# Replacements in a nanobody against a Clostridium phage protein

The target was a phage protein from Clostridium, possibly a single domain of it.

Target sequence: MKILKINNEQFKADKIIKNQTDILGQNLNGNEVFAFRGISDFAGFTVIKEDGEGCDFDTLEPTIADLQTQIFKLTTQLINGGAL

Starting nanobody, numbered sequentially along the chain: QVQLVESGGGLVQAGGSLRLSCAASGRTFSINLMGWFRQAQGKEREFVATIHLRGGSTYYTNSVKGRFTISRDDATNTVYLQMNSLKPEDTAIYYCAANRPRGPVFLLGEEGYDYWGQGTQVTVSS

Predicted structure:
């Protein structure tokens, strides 16, 4: 169990995942129990274990589908920008 | 369809306090997240605070943490922003915003909100 601390609030989850714009809390079943979307400044978000010891955000390994989506987005940007 | 109306803005000296109100009307059952944004002259609109109406959890941008408090009155469908220890840099038009994300989600960017009020001016003099 991990705790996301922000301001005077605490949010518990089994996994706390950070990507470029979001922080997601998931239980062991993979169900989302909280989310923060559209973060521009990650300062002030910290993760601890229930005993108070500091820990890192969990990471989500990209799937093949995630990578294919990224390649499509990049290719589209290159086409729209005239590089291809 | 939801309408949001802000009130409580005004002129105050640095160190002073103001309380903003945002009254929601219309299909208010269809919102579960309300928040405040502000826009200073010549700047982009920025996130200030949000409250999830299911459970009352809150989040604040760092520059207002400890000075501003967002709260809700369930009986009147009104959300408040109590602003204490005001500084000249808090001068802005304050906007109320709302939406209905699925689950316990906080939206910290303006693009995530569908409903907006007209804004109320807050001016903090030095």
């Amino acid at each position: 169990m991990k705790i996301l601390k922000i301001n005077n609030e605490q949010f518990k989850a089994d996994k706390i995942i950070k990507n470029q714009t979001d922080i997601l809390g998931q239980n062991l079943n993979g169900n989302e129990v909280f989310a923060f979307r559209g973060i521009s400044d990650f300062a002030g978000f910290t993760v601890i274990k229930e005993d108070g010891e500091g820990c890192d955000f969990d990471t989500l390994e990209p799937t093949i589908a995630d990578l294919q989506t990224q390649i499509f987005k990049l290719t589209t940007q290159l086409i729209n920008g005239g590089a291809l | 369809q939801v309408q949001l109306v802000e009130s409580g803005g005004g002129l105050v000296q640095a160190g002073g306090s103001l309380r903003l109100s945002c009254a929601a009307s219309g299909r208010t059952f269809s919102i579960n997240l309300m928040g405040w944004f502000r826009q200073a002259q010549g700047k982009e609109r920025e996130f200030v605070a949000t409250i999830h109406l299911r459970g009352g959890s809150t989040y604040y941008t760092n520059s207002v943490k400890g000075r501003f408090t967002i709260s809700r009155d369930d009986a009147t469908n009104t959300v408040y922003l109590q602003m204490n220890s005001l500084k000249p840099e808090d001068t802005a038009i304050y906007y109320c915003a709302a939406n209905r994300p699925r689950g316990p989600v906080f939206l910290l960017g303006e693009e995530g909100y569908d409903y907006w009020g007209q804004g109320t001016q807050v001016t903090v003099s030095s």

All structures and binding effects described here were predicted by computation rather than measured in a laboratory.

## Candidate 1

The first candidate changed the starting design, the initial baseline, from G to F at position 109 in CDR3. The glycine had only grazed target R37 and G38. The replacement was predicted to weaken binding. No reliable binding arrangement emerged, perhaps because the loop needed glycine's flexibility or lacked room for a ring.

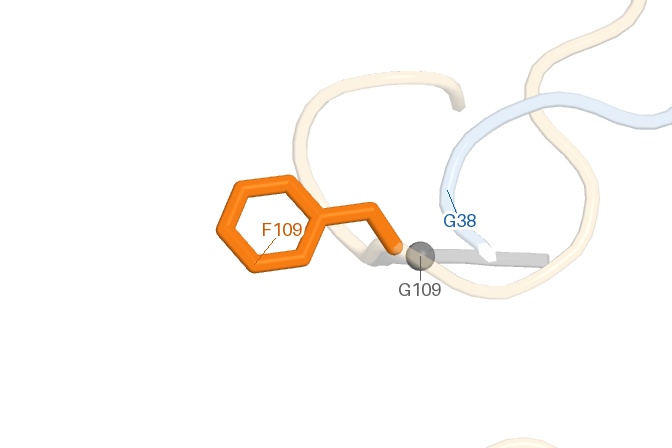
G to F at position 109, overlaid on the baseline pose near target G38, with the old side chain gray, the new one orange and target residues blue. These views use one predicted model apiece and draw its polar contacts as dashes; the text follows the consensus of the predictions, so the two can differ.

## Candidate 2

Next came F to V at position 106 in CDR3. The phenylalanine had rested against target F11 and F36 and formed backbone-to-backbone hydrogen bonds with A35 and R37. The calculation disfavored valine. The complex became uncertain, suggesting that a short hydrophobic side chain could not substitute for the ring in this aromatic cluster.

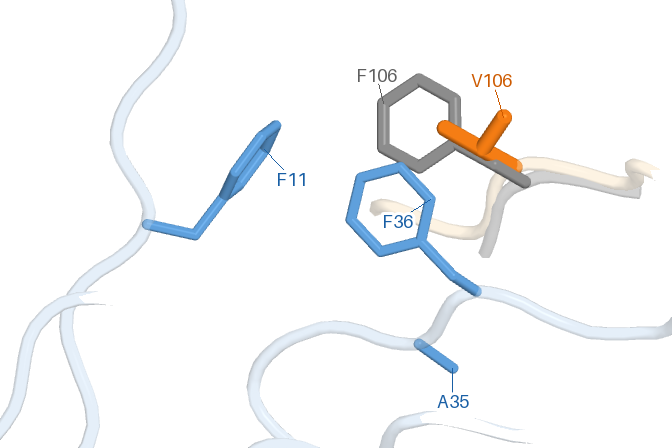
F to V at position 106, with target F11, A35 and F36.

## Candidate 3

This candidate made the replacement F to D at position 106, again exchanging the ring beside target F11 and F36. The predicted effect was negative, and the nanobody could not be placed reliably. Aspartate probably lost the aromatic packing while bringing a charge into nonpolar surroundings.

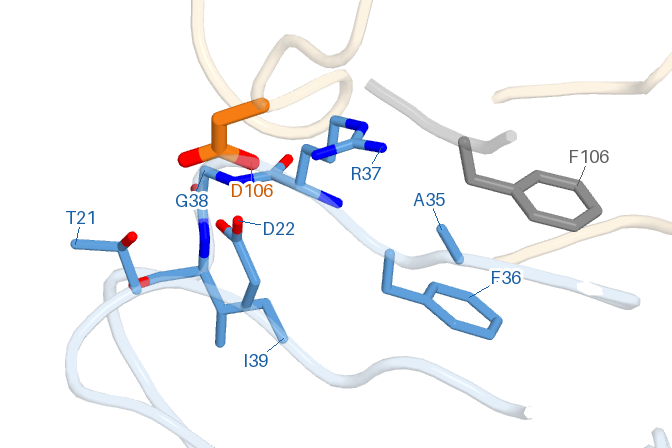
F to D at position 106, overlaid on the baseline pose near target A35 through I39.

## Candidate 4

The neighboring replacement was L to F at position 107, where leucine had lain against target R37. It was predicted to strengthen binding, and F107 entered the baseline. The partner remained R37. A flat aromatic ring can cover arginine's aliphatic stem or attract its positive charge through a cation–π interaction, either of which might explain the gain.

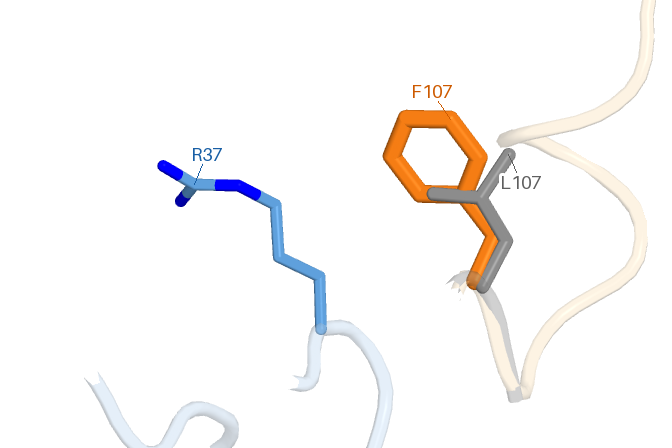
L to F at position 107, with target R37.

## Candidate 5

CDR3 next received L to P at position 108. The leucine had touched target I39 and shared a backbone hydrogen bond with R37. Proline was predicted to be severely damaging, and no dependable pose was found. It lacks an amide hydrogen and restricts the backbone, so it may have disrupted the pairing with R37 as well as shortening the reach toward I39.

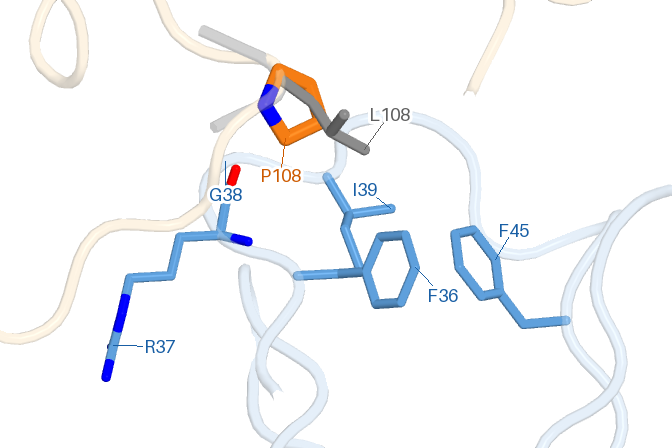
P in place of L at position 108, overlaid on the baseline pose near target F36, R37 and I39.

## Candidate 6

The replacement F to M at position 107 exchanged the ring lying against target R37 for a flexible hydrophobic chain. It was predicted to weaken binding. Methionine still reached R37, suggesting that the ring's flat face contributed something beyond simple hydrophobic contact.

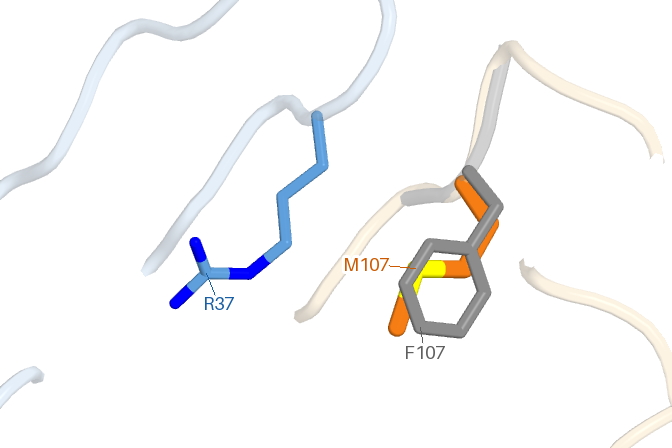
F to M at position 107, with target R37.

## Candidate 7

With F to Q at position 107, a polar amide took over from the ring beside target R37. The calculation disfavored this candidate. Glutamine also touched the arginine, but gained no hydrogen bond to it. Like leucine and methionine, it presumably offered a poorer surface than an aromatic ring.

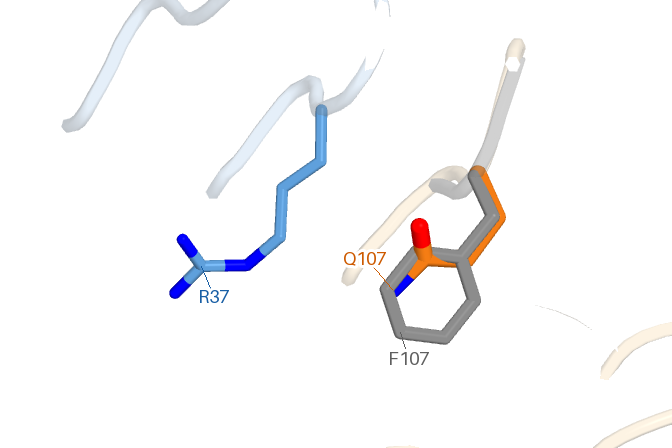
F to Q at position 107, with target R37.

## Candidate 8

In CDR2, the replacement was Y to G at position 59. The tyrosine had nestled among target I6, F36 and F45. The predicted effect was strongly negative, with no trustworthy placement of the nanobody. Removing the side chain probably left this hydrophobic patch uncovered and may also have loosened the binder's backbone.

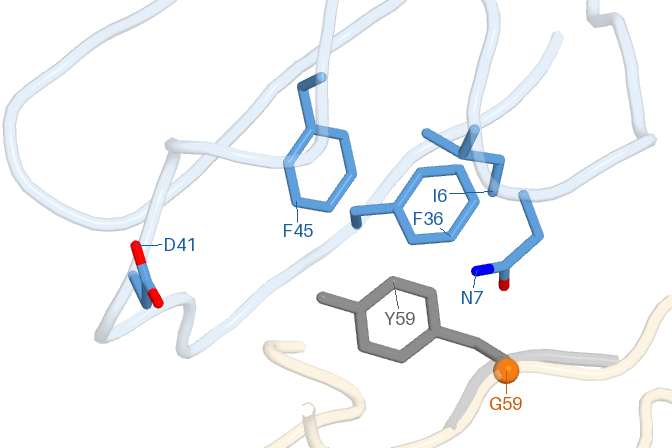
Y to G at position 59, overlaid on the baseline pose near target I6, F36 and F45.

## Candidate 9

This candidate carried L to Y at position 108, where leucine had met target I39 and bonded to the R37 backbone. Tyrosine was predicted to weaken binding greatly, and the pose became uncertain. Its bulky, hydroxyl-tipped ring may have been a poor fit for the space leucine had occupied.

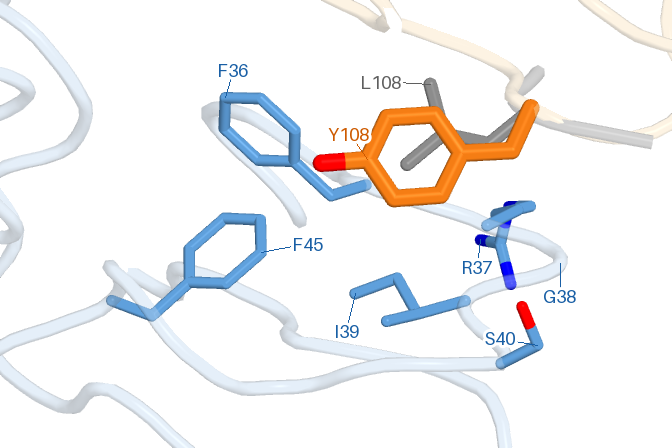
L to Y at position 108, with target F36, R37, I39 and F45.

## Candidate 10

The next replacement was V to P at position 105 in CDR3, where valine had contacted target A35 and R37. The calculation strongly disfavored it and yielded no convincing complex. Both neighbors in the binder, P104 and F106, had hydrogen-bonded to the target's backbone, so another proline could have distorted this strand-like pairing.

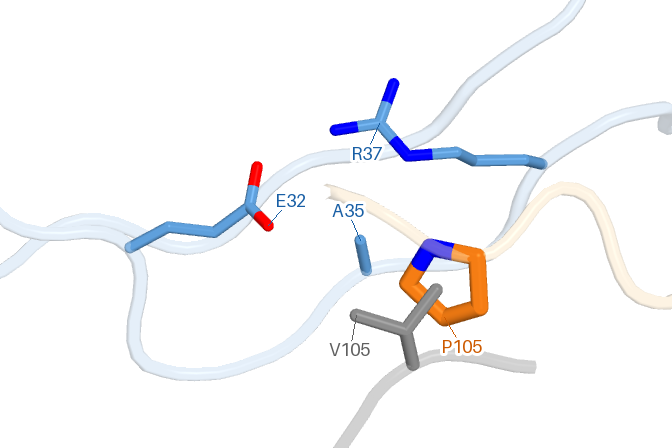
V to P at position 105, overlaid on the baseline pose near target E32, A35 and R37.

## Candidate 11

The replacement F to T at position 106 put a small polar residue where the ring had met target F11 and F36. It was predicted to be highly damaging, and the binding arrangement was left unresolved. Valine, aspartate and threonine differ in polarity but are all short and nonaromatic, pointing to the missing ring as the shared cause.

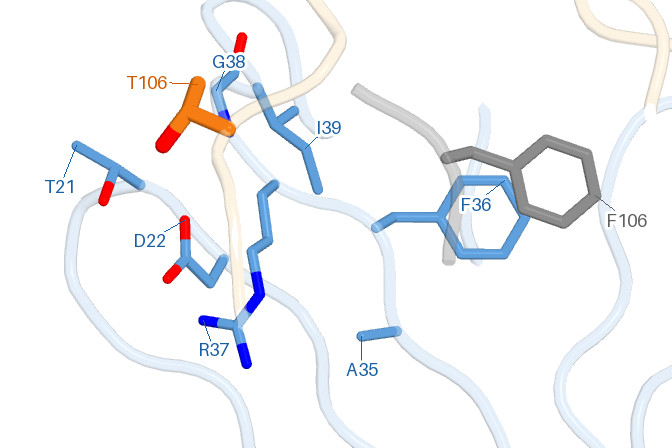
F to T at position 106, overlaid on the baseline pose near target A35 through I39.

## Candidate 12

This candidate swapped isomers, L to I at position 108, at the residue that had touched target I39 and paired with the R37 backbone. The predicted effect was negative, and no reliable pose resulted. Isoleucine matches leucine in size but branches closer to the backbone. Together with proline and tyrosine, it suggested that this site depended on leucine's particular shape.

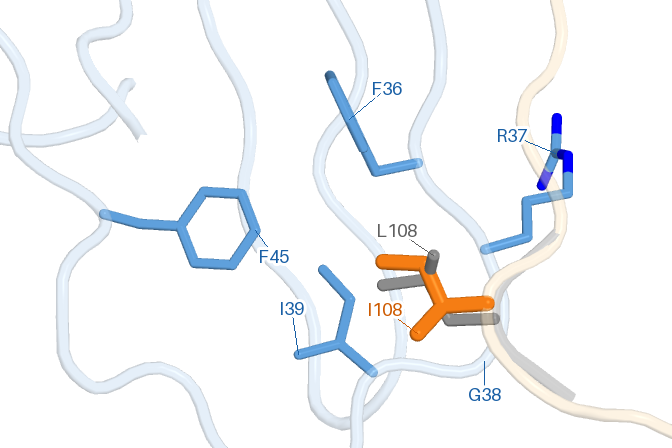
L to I at position 108, with target F36, R37, I39 and F45.

## Candidate 13

CDR2 received S to N at position 57, where serine had touched target F11. The replacement was predicted to be advantageous, so N57 joined F107 in the baseline. Asparagine kept the F11 contact and also leaned against target E9 and hydrogen-bonded to it. Its longer, polar side chain probably bridged a gap that serine could not.

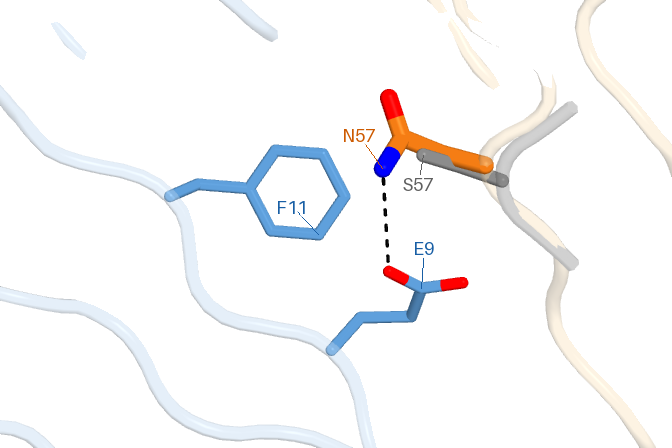
S to N at position 57, with target E9 and F11.

## Candidate 14

Next door, the replacement was G to S at position 56. The glycine had made only marginal contact with target E9. Serine was predicted to weaken binding. It brushed E9 just as lightly, so the contacts did not explain the loss; the CDR2 turn may have relied on glycine's backbone freedom.

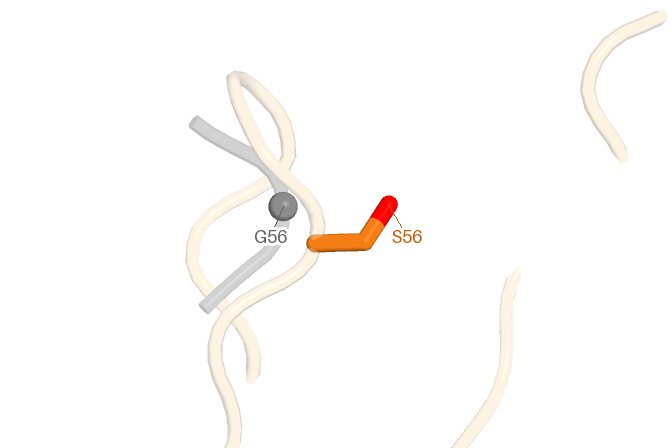
Close-up of G to S at position 56.

## Candidate 15

The replacement G to R at position 56 introduced a positive charge where glycine had skimmed the acidic target residue E9. The calculation disfavored it. Arginine formed no salt bridge, nor any other consistent contact with the target. As with serine, the cost may have come from giving up glycine in the turn.

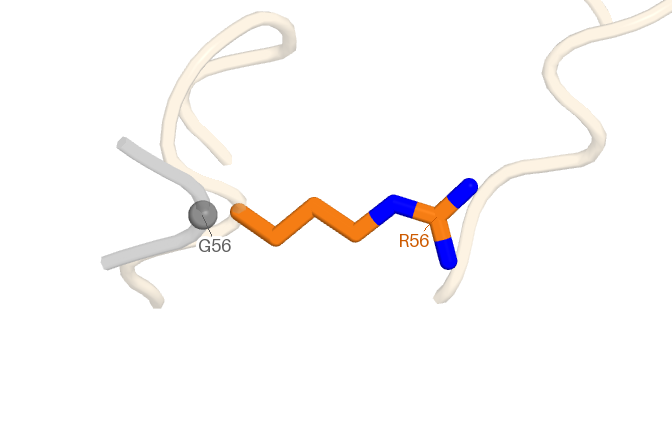
Close-up of G to R at position 56.

## Candidate 16

In CDR3, this candidate carried P to T at position 104. The proline had touched target V33 and F34 and shared a backbone hydrogen bond with A35. The predicted effect was positive, and T104 was added to the baseline. Threonine kept the F34 contact and the A35 bond but lost V33. No new contact explained the gain; a small residue without proline's constraint may have let the loop settle better along the target strand.

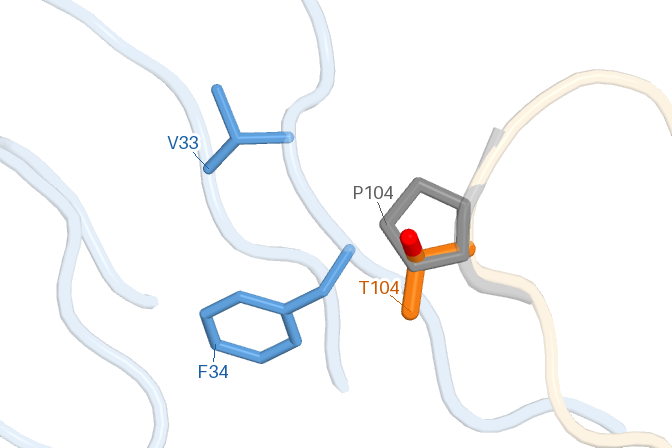
P to T at position 104, with target V33 and F34.

## Candidate 17

The replacement F to L at position 107 restored the original residue in place of the ring against target R37, now with N57 and T104 present. The calculation strongly disfavored it. The nanobody adopted a different pose, in which L107 touched target F11 instead. This suggested that the ring helped hold the loop in register along the target.

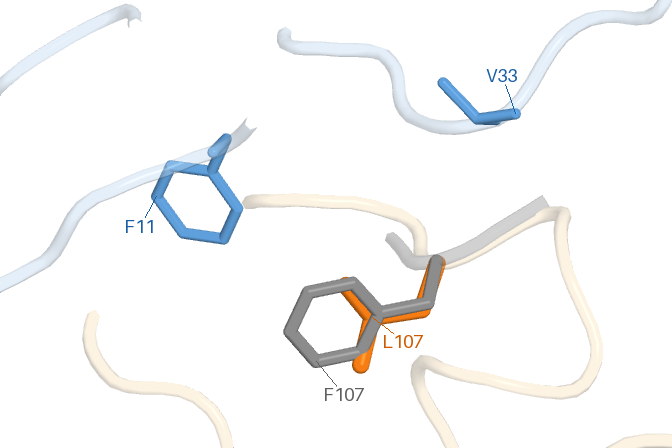
F to L at position 107, with the baseline binder overlaid on the candidate's pose near target F11 and V33.

## Candidate 18

This candidate made the replacement T to I at position 104, where threonine had touched target F34 and bonded to the A35 backbone. It was predicted to weaken binding sharply, and no dependable complex emerged. Both residues are β-branched, so branching alone could not account for threonine's advantage. Isoleucine may have been too bulky here, or the hydroxyl may have mattered.

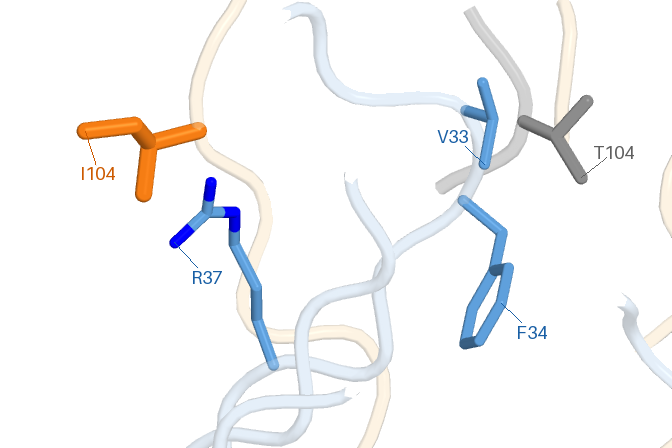
T to I at position 104, overlaid on the baseline pose near target V33, F34 and R37.

## Candidate 19

The replacement Y to D at position 59 put a carboxylate where tyrosine had covered target I6, F36 and F45. It was predicted to be severely damaging, and the nanobody's placement became uncertain. Like glycine, aspartate probably left the hydrophobic patch unfilled, with the added burden of a charge.

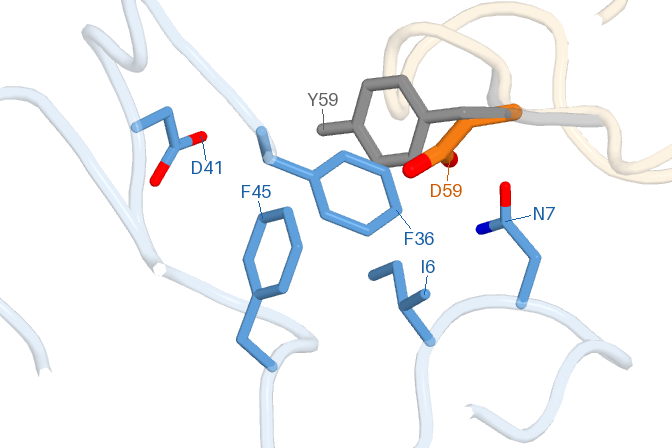
Y to D at position 59, overlaid on the baseline pose near target I6, F36 and F45.

## The best design

Candidate 16 was the best overall, combining L to F at position 107, S to N at position 57 and P to T at position 104. The calculation favored it strongly over the starting design, although its modelled interface was only moderately certain.

Final sequence: QVQLVESGGGLVQAGGSLRLSCAASGRTFSINLMGWFRQAQGKEREFVATIHLRGGNTYYTNSVKGRFTISRDDATNTVYLQMNSLKPEDTAIYYCAANRPRGTVFFLGEEGYDYWGQGTQVTVSS

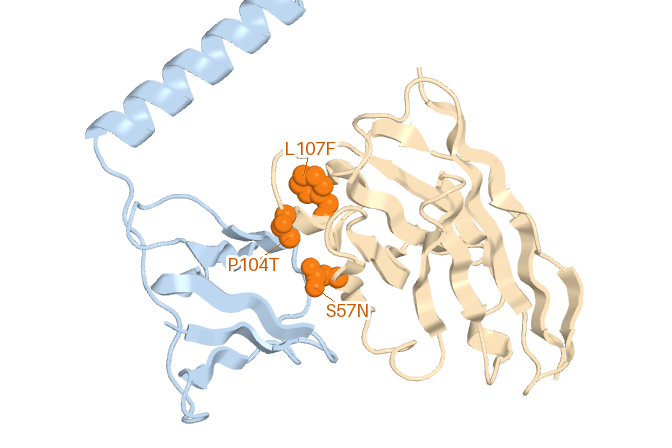
The final complex, with the target pale blue, the binder pale orange and the side chains that differ from the start as orange spheres.

## What the predictions favored for this target

The predictions favored a CDR3 that ran along the target strand from F34 to R37, with binder positions 104, 106 and 108 forming backbone hydrogen bonds to A35 and R37. The preferred side chains were threonine at 104 beside target F34, valine over proline at 105, an aromatic ring at 106 against F11 and F36, another ring at 107 against R37, and leucine at 108 beside F36 and I39.

In CDR2, they favored tyrosine at 59 over target I6, F36 and F45, and asparagine at 57 to bond with E9. Binder T58, Y60 and N62 added hydrogen bonds to target E9, N7 and D41, respectively, though these positions were never varied.

The calculations argued against small or acidic residues at binder positions 59 and 106, nonaromatic residues at 107, proline at 105 or 108, isoleucine at 104, and isoleucine or tyrosine at 108. They also favored keeping the glycines at 56 and 109, even though both made little contact with the target.